The target is an AlpA family phage regulatory protein from Luteimonas, possibly just one domain of it.

Target sequence: MFHRDLPIEGKIRFQTIKRVTGTESRSTIWRWEQAGKFPKSTRITPRMTVWDAAEVREWLADPVGWAKNGASTEVL

Starting nanobody, numbered sequentially along the chain: DVQLVESGGGLVHPGGSLRLSCAASGRTSSIFIMGWFRQAPGKDREFVAAIIWLSGKPYYADSVQGRFTISRDNDKNSVYLQMNSLKPEDTAVYYCAAQRAASFLLRPEEFDYWGRGTQVTVSS

Here is the predicted structure of the unmutated complex.
Amino acid sequence: MFHRDLPIEGKIRFQTIKRVTGTESRSTIWRWEQAGKFPKSTRITPRMTVWDAAEVREWLADPVGWAKNGASTEVL
Amino acid sequence: DVQLVESGGGLVHPGGSLRLSCAASGRTSSIFIMGWFRQAPGKDREFVAAIIWLSGKPYYADSVQGRFTISRDNDKNSVYLQMNSLKPEDTAVYYCAAQRAASFLLRPEEFDYWGRGTQVTVSS
Repeated sequence: MFHRDLPIEGKIRFQTIKRVTGTESRSTIWRWEQAGKFPKSTRITPRMTVWDAAEVREWLADPVGWAKNGASTEVL
Repeated sequence: DVQLVESGGGLVHPGGSLRLSCAASGRTSSIFIMGWFRQAPGKDREFVAAIIWLSGKPYYADSVQGRFTISRDNDKNSVYLQMNSLKPEDTAVYYCAAQRAASFLLRPEEFDYWGRGTQVTVSS
């Protein structure tokens, strides 16, 4: 899965999430995160929230499968 | 700004095969997923199969799993549905559809572009 705007690794911010998913709404992404349907973000400062680029790449390759497995992966 | 054109529909006996094609044109660079829905008379449009454009990951409705195969040709901006072991219950208008934004839902409401449909009839 190989969107040019998504680095292979590292942390990315919401502007990159918008470009690679085509979803402009932060509230939509937040709702997906809370439902276990999208990779979880991390707040690294009070004003900076980031996602792991590799996780987002995995989601883009198979979002339907990712959504099915998100909550069950937490059951470990 | 994306046009989808289906072809390959027709009449076939039960147990037979058909291959549907869908060619995309226009601003195709933004397509995330392409696939097929179908609608029988008096019923709602239902999901059949889809393929993630870049990864090639396919998805199938339970009713067609093992009988239908979706594939893509990125050079021709096309997807194909190989339908084997056809049953009278597969009779429907088959629509090609495409979705721009990435999502985990495969409902008709999530798809941005639609073809006009091609009739598939499975009858003796």

All structures here are computed rather than measured, and every effect described rests on a prediction of the interface.

## Design 1

Problem: How does P58T/F111Y, in the binder's CDR2 and CDR3, affect predicted binding?

Solution: It is expected to hurt greatly. Neither original residue has a steady target contact, yet the variant cannot be placed reliably on the target. The contacts do not explain this, and the starting design stays.

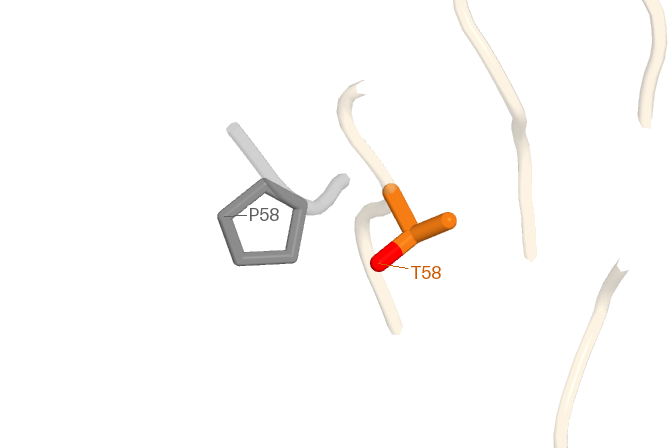
Close-up of P58T, with old side chains gray and new ones orange; target residues, blue in these views, are too distant to appear. These views use one predicted model apiece and draw its polar contacts as dashes; the text follows the consensus of the predictions, so the two can differ.

## Design 2

Problem: What follows from Y59I/F104L, which replaces aromatic rings in CDR2 and CDR3?

Solution: This is expected to be a much weaker binder. Binder Y59 hydrogen-bonds to target D62 and rests against D62 and V64; isoleucine, lacking a hydroxyl, keeps only V64. Binder F104 contacts target W32, K37, P63 and A67; leucine trades A67 for W59. Nearby contacts also rearrange, and either lost ring could be responsible.

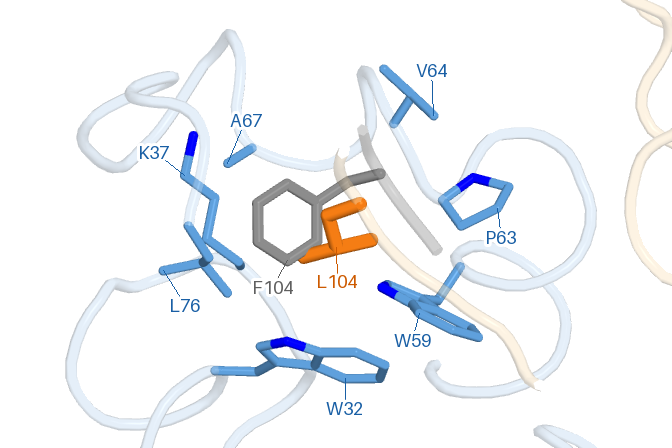
F104L with target W32, K37, W59, P63 and A67.

## Design 3

Problem: What about Y59P/F104G at the same binder positions?

Solution: The pair is expected to hurt badly, and no dependable pose emerges. Proline cannot make tyrosine's hydrogen bond to target D62, and glycine has no side chain to set against target W32 and P63.

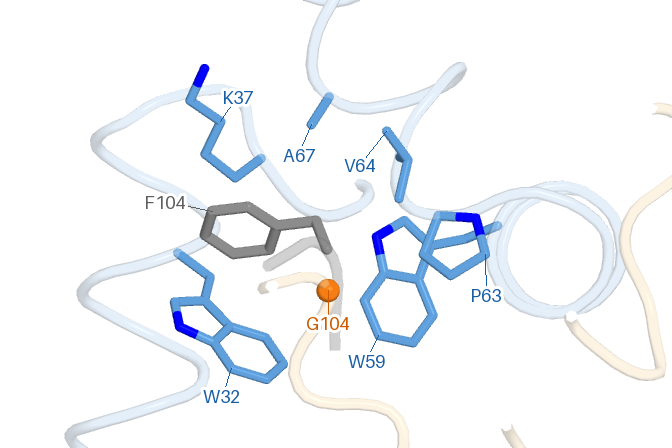
F104G laid onto the earlier pose, with target W32, K37, P63 and A67.

## Design 4

Problem: How does the binder fare with Y59P alone?

Solution: It is expected to be a far weaker binder. The pose is uncertain even with binder F104 intact, so this change suffices. Proline probably forfeits the contacts with target D62 and V64, and may distort the backbone too.

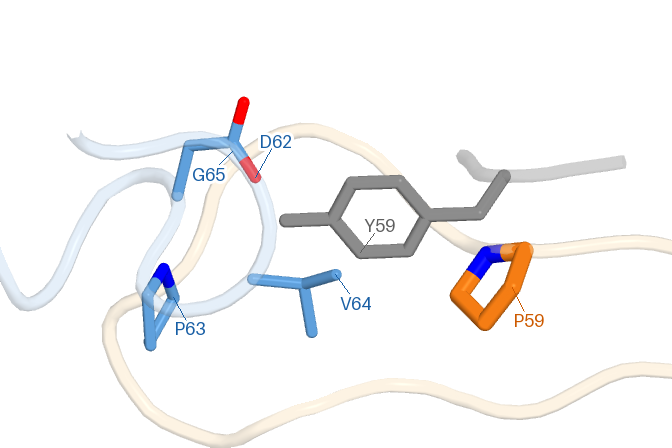
Y59P with target D62, P63 and V64.

## Design 5

Problem: What does F32W do in the binder's CDR1?

Solution: It is expected to hurt severely. Binder F32 lies against the nonpolar L60 and P63 of the target, whereas the tryptophan variant has no trustworthy placement. The larger ring may not fit.

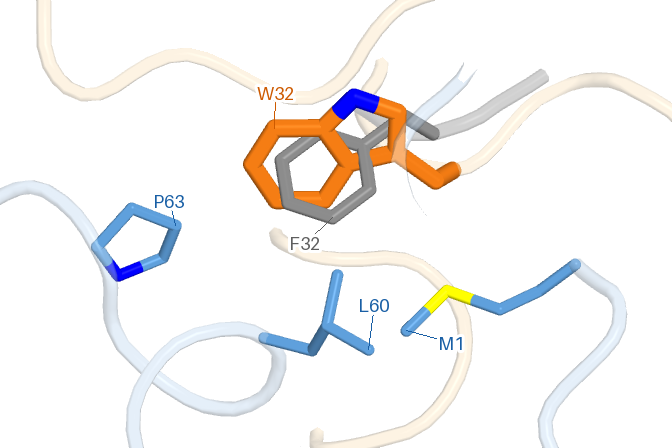
F32W with target M1, L60 and P63.

## Design 6

Problem: What is the effect of G56D/P58T, both in CDR2?

Solution: This is expected to be a stronger binder, and it becomes the best design so far. Neither position touches the target steadily before or after, so any benefit is presumably indirect, perhaps through loop shape, and cannot be assigned to one change. P58T is tolerated here, which casts suspicion on F111Y in design 1. Both changes carry forward.

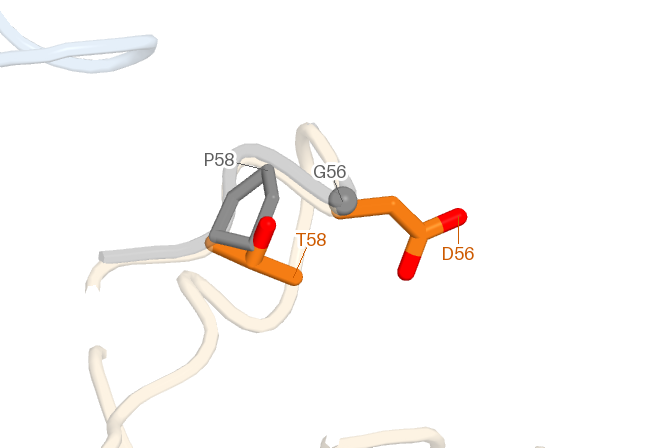
G56D/P58T, with no target residue near enough to draw.

## Design 7

Problem: Starting from design 6, what does K57F/R100Y, in CDR2 and CDR3, do?

Solution: It is expected to hurt greatly. Binder K57 lies against target D62, and binder R100 only grazes target T21. With both replaced by aromatics, the pose is unresolved. Losing positive charge beside the acidic D62 may matter, but the changes are not separated.

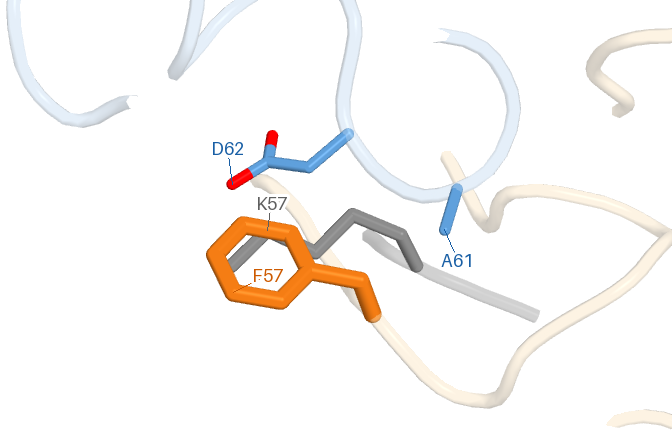
K57F with target A61 and D62.

## Design 8

Problem: How does A102G/F104L in CDR3 compare with the best design so far?

Solution: A much weaker binder is expected, with no reliable pose. Binder A102 makes a backbone-to-backbone hydrogen bond with target T21 and nestles against target T21 and W59. Glycine removes its methyl group and may loosen the loop, while leucine removes the flat ring beside target W32.

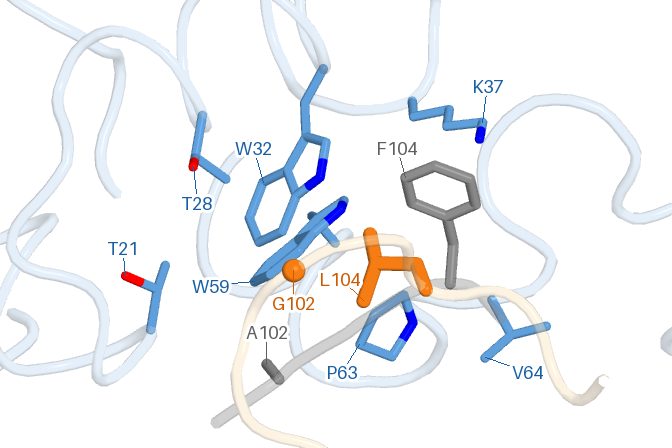
A102G/F104L with target T21, W32, K37, W59 and P63.

## Design 9

Problem: What happens with S103Y in CDR3?

Solution: This change is expected to hurt badly. Binder S103 only brushes target W32, W59 and P63, while tyrosine settles against W32. That contact does not explain the loss, though tyrosine may be too long for the site.

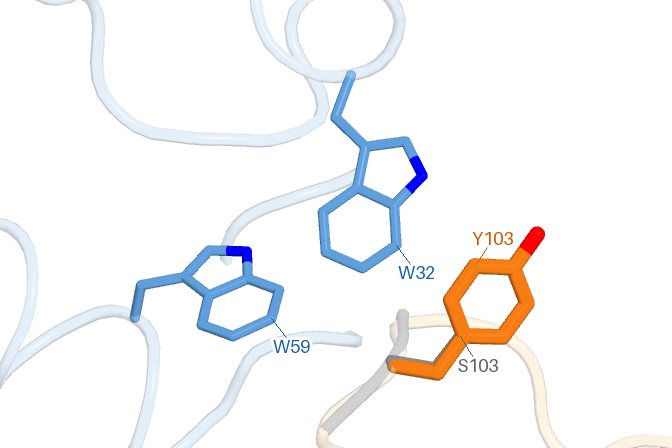
S103Y with target W32 and W59.

## Design 10

Problem: L54K/Y59R adds two positive charges to CDR2. What is predicted?

Solution: It is expected to be a far weaker binder, with an uncertain placement. Binder L54 offers a nonpolar contact to target M1, which lysine probably suits less well. Arginine could in principle pair with target D62, but it lacks the tyrosine ring that rests on target V64.

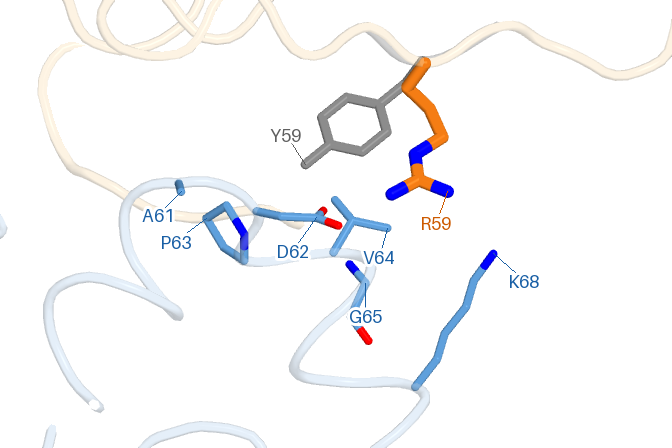
Y59R laid onto the earlier pose, with target D62, V64 and K68.

## Design 11

Problem: What does Y59K do by itself in the binder?

Solution: It is expected to hurt severely, and no clear pose is found. Although target D62 is acidic, a flexible positive side chain apparently cannot replace a ring that both hydrogen-bonds to it and covers target V64.

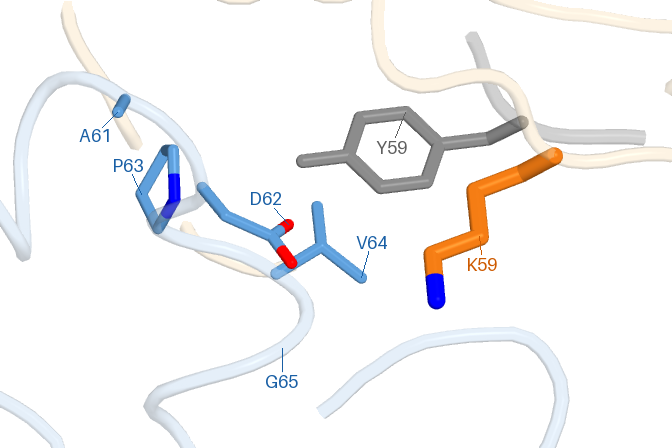
Y59K with target D62, P63 and V64.

## Design 12

Problem: How does the binder fare with Y59K/F104E?

Solution: A much weaker binder is expected, again without a dependable pose. Glutamate brings charge to a largely nonpolar patch around target W32, P63 and A67, albeit near K37. Since Y59K alone is so damaging, the share due to F104E is unknown.

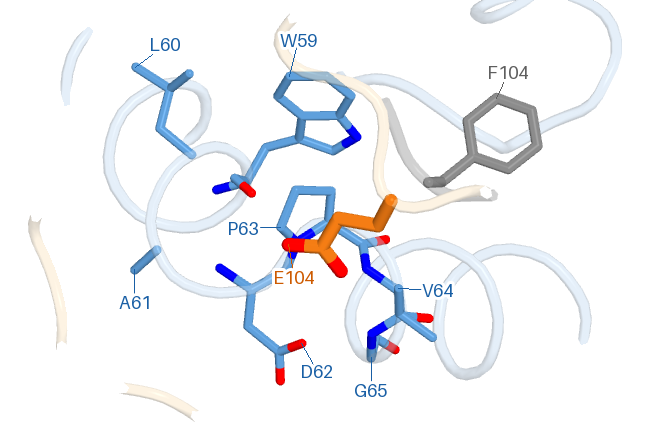
F104E laid onto the earlier pose, with target W59, D62, P63 and V64.

## Design 13

Problem: What comes of S55T/F104L, one change each in CDR2 and CDR3?

Solution: The pair is expected to hurt greatly and leaves the pose in doubt. Binder S55 sits against target A61 and hydrogen-bonds to its backbone. Threonine keeps the hydroxyl, but its methyl may crowd that spot. F104L has now appeared in three poor designs, though never alone.

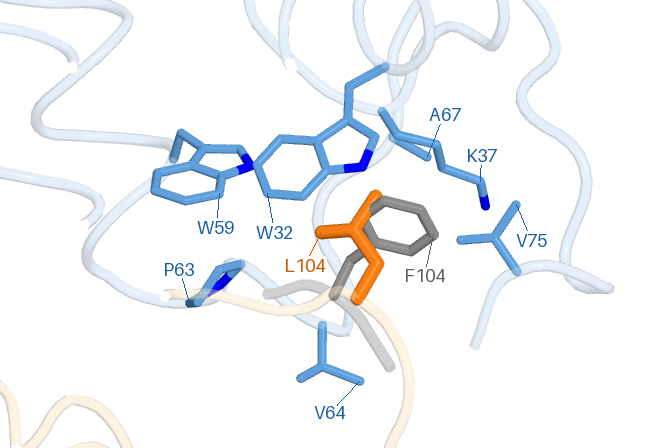
F104L with target W32, K37, W59, P63 and A67.

## Design 14

Problem: What does F32G do in the binder's CDR1?

Solution: This is expected to be a far weaker binder. Glycine loses the contacts with target L60 and P63. Binder A102 also loses its hydrogen bond and packing with target T21, and binder Y59 stops packing against target D62. Together with F32W, this suggests that a phenylalanine-sized ring helps seat the wider interface.

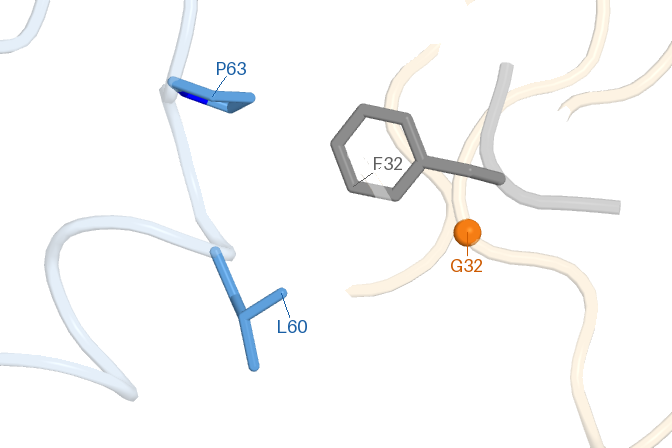
F32G with target L60 and P63.

## Design 15

Problem: What happens with S103H in CDR3?

Solution: It is expected to help, giving a new best design so far. Where serine only brushes the target, histidine lies against target W32, and binder A101 gains a contact with target G22. Tyrosine also reaches W32, so the advantage may lie in histidine's more compact polar ring. S103H carries forward.

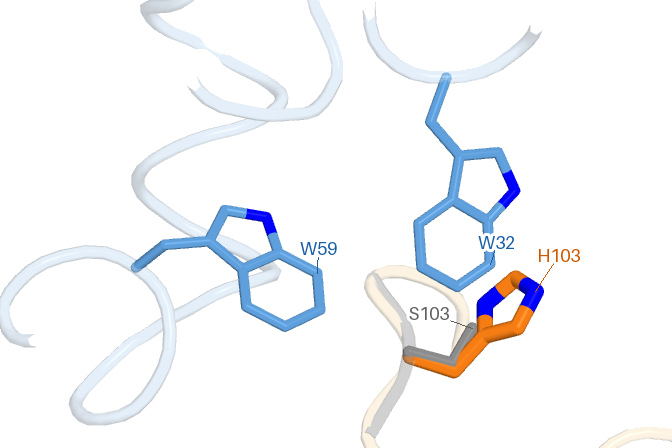
S103H with target W32 and W59.

## Design 16

Problem: Starting from design 15, what is the effect of the binder change Y59H?

Solution: A weaker binder is expected, though the loss is milder than in the other designs altering this position. Histidine keeps the hydrogen bond to target D62 and the contact with V64, but no longer packs against D62. Binder I52 switches from target P63 to D62. The smaller ring seems to do only part of tyrosine's job.

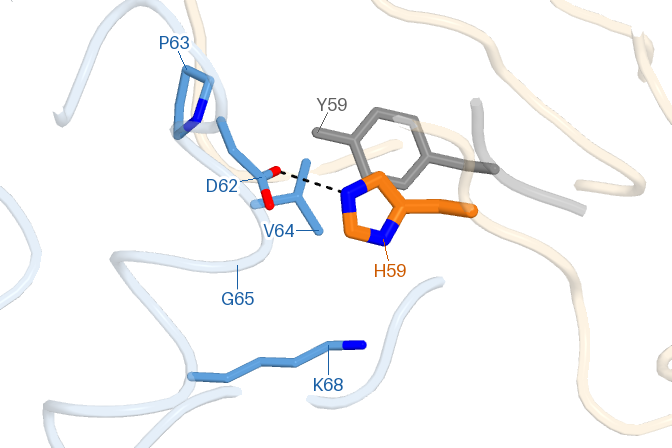
Y59H with target D62, P63 and V64.

## Design 17

Problem: How does L54I/S55G in CDR2 affect predicted binding?

Solution: It is expected to hurt badly. The pose shifts, and binder position 54 leaves target M1 for target F2, T21 and W59. Glycine loses serine's hydrogen bond to target A61 and merely grazes F2, while binder F104 loses target A67. The missing hydrogen bond may let the binder slide, but neither change is isolated.

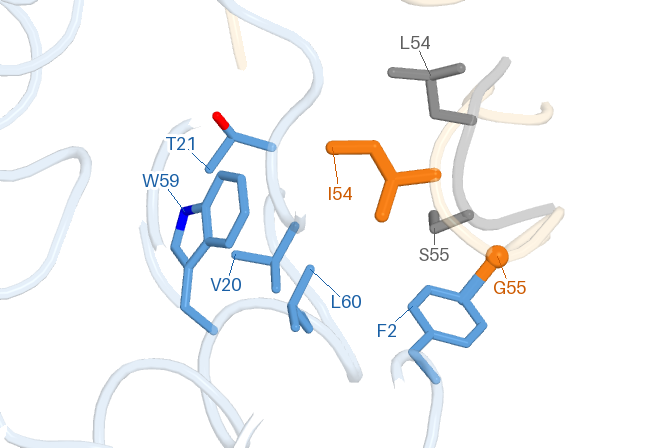
L54I/S55G with the old binder laid onto the new pose, near target F2, T21 and W59.

## Design 18

Problem: What about Y59W in the binder?

Solution: This is expected to be a much weaker binder, with no reliable placement. Tryptophan is aromatic and can donate a hydrogen bond, but its bulk and differently placed donor probably fit target D62 and V64 poorly.

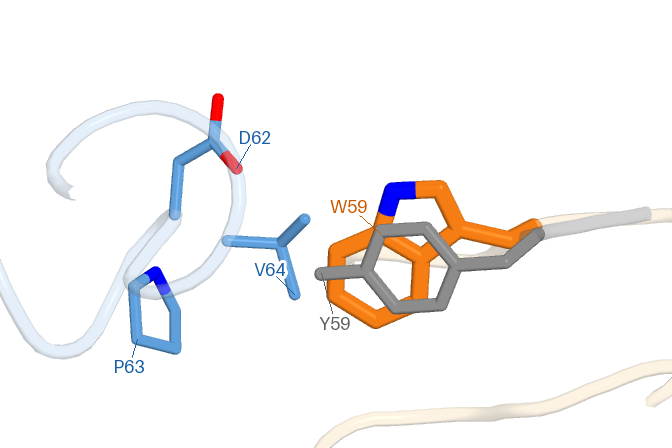
Y59W with target D62, P63 and V64.

## Design 19

Problem: What does H103A do in CDR3?

Solution: It is expected to hurt greatly, and the pose becomes uncertain. Alanine removes the ring that lies against target W32. Serine does support a pose here, so polarity may matter as well as size.

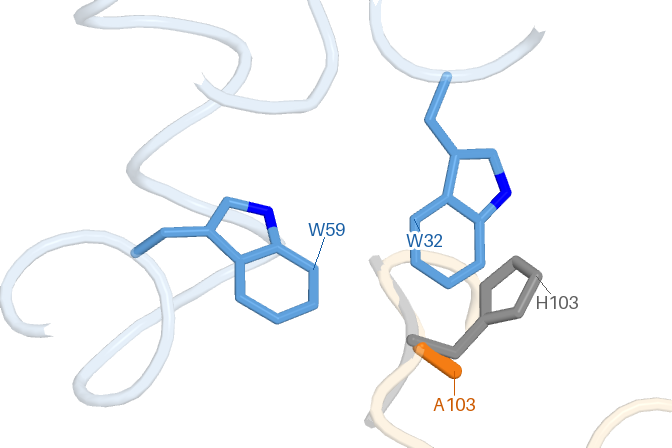
H103A with target W32 and W59.

## What the target wants

The best overall is design 15, carrying G56D/P58T/S103H. It has a confidently predicted interface and is expected to be a much stronger binder than the starting nanobody.

Final sequence: DVQLVESGGGLVHPGGSLRLSCAASGRTSSIFIMGWFRQAPGKDREFVAAIIWLSDKTYYADSVQGRFTISRDNDKNSVYLQMNSLKPEDTAVYYCAAQRAAHFLLRPEEFDYWGRGTQVTVSS

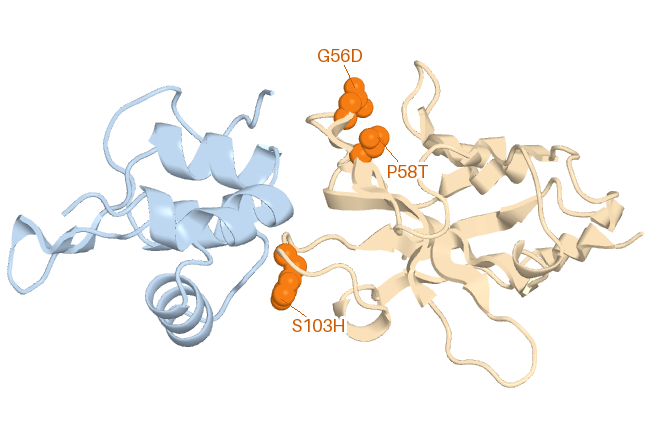
The final complex, with the target pale blue, the binder pale orange and the changed side chains as orange spheres.

The predictions favor closely fitted rings around the target's helical W32 and W59 to A67 surface, apart from the loop residue D62, which takes a hydrogen bond. Single changes give the firmest evidence: binder F32 against target L60 and P63, binder Y59 bonding to target D62 and covering V64, and binder H103 against target W32. Both larger and smaller replacements fare worse at all three.

The predictions also favor keeping the binder's aromatic F104 against target W32, K37, P63 and A67, small A102 at target T21, hydroxyl-bearing S55 at target A61, nonpolar L54 at target M1 and positive K57 beside target D62, though these are only changed in combination. Binder I52, A101 and L106 add nonpolar contacts that go untested, and D56 and T58 are favored as a pair without steady contact.

The changes to avoid, on these predictions, are those that strip or enlarge the fitted rings, swap binder Y59 for a charged residue, or give up the hydrogen bonds to target T21, A61 and D62.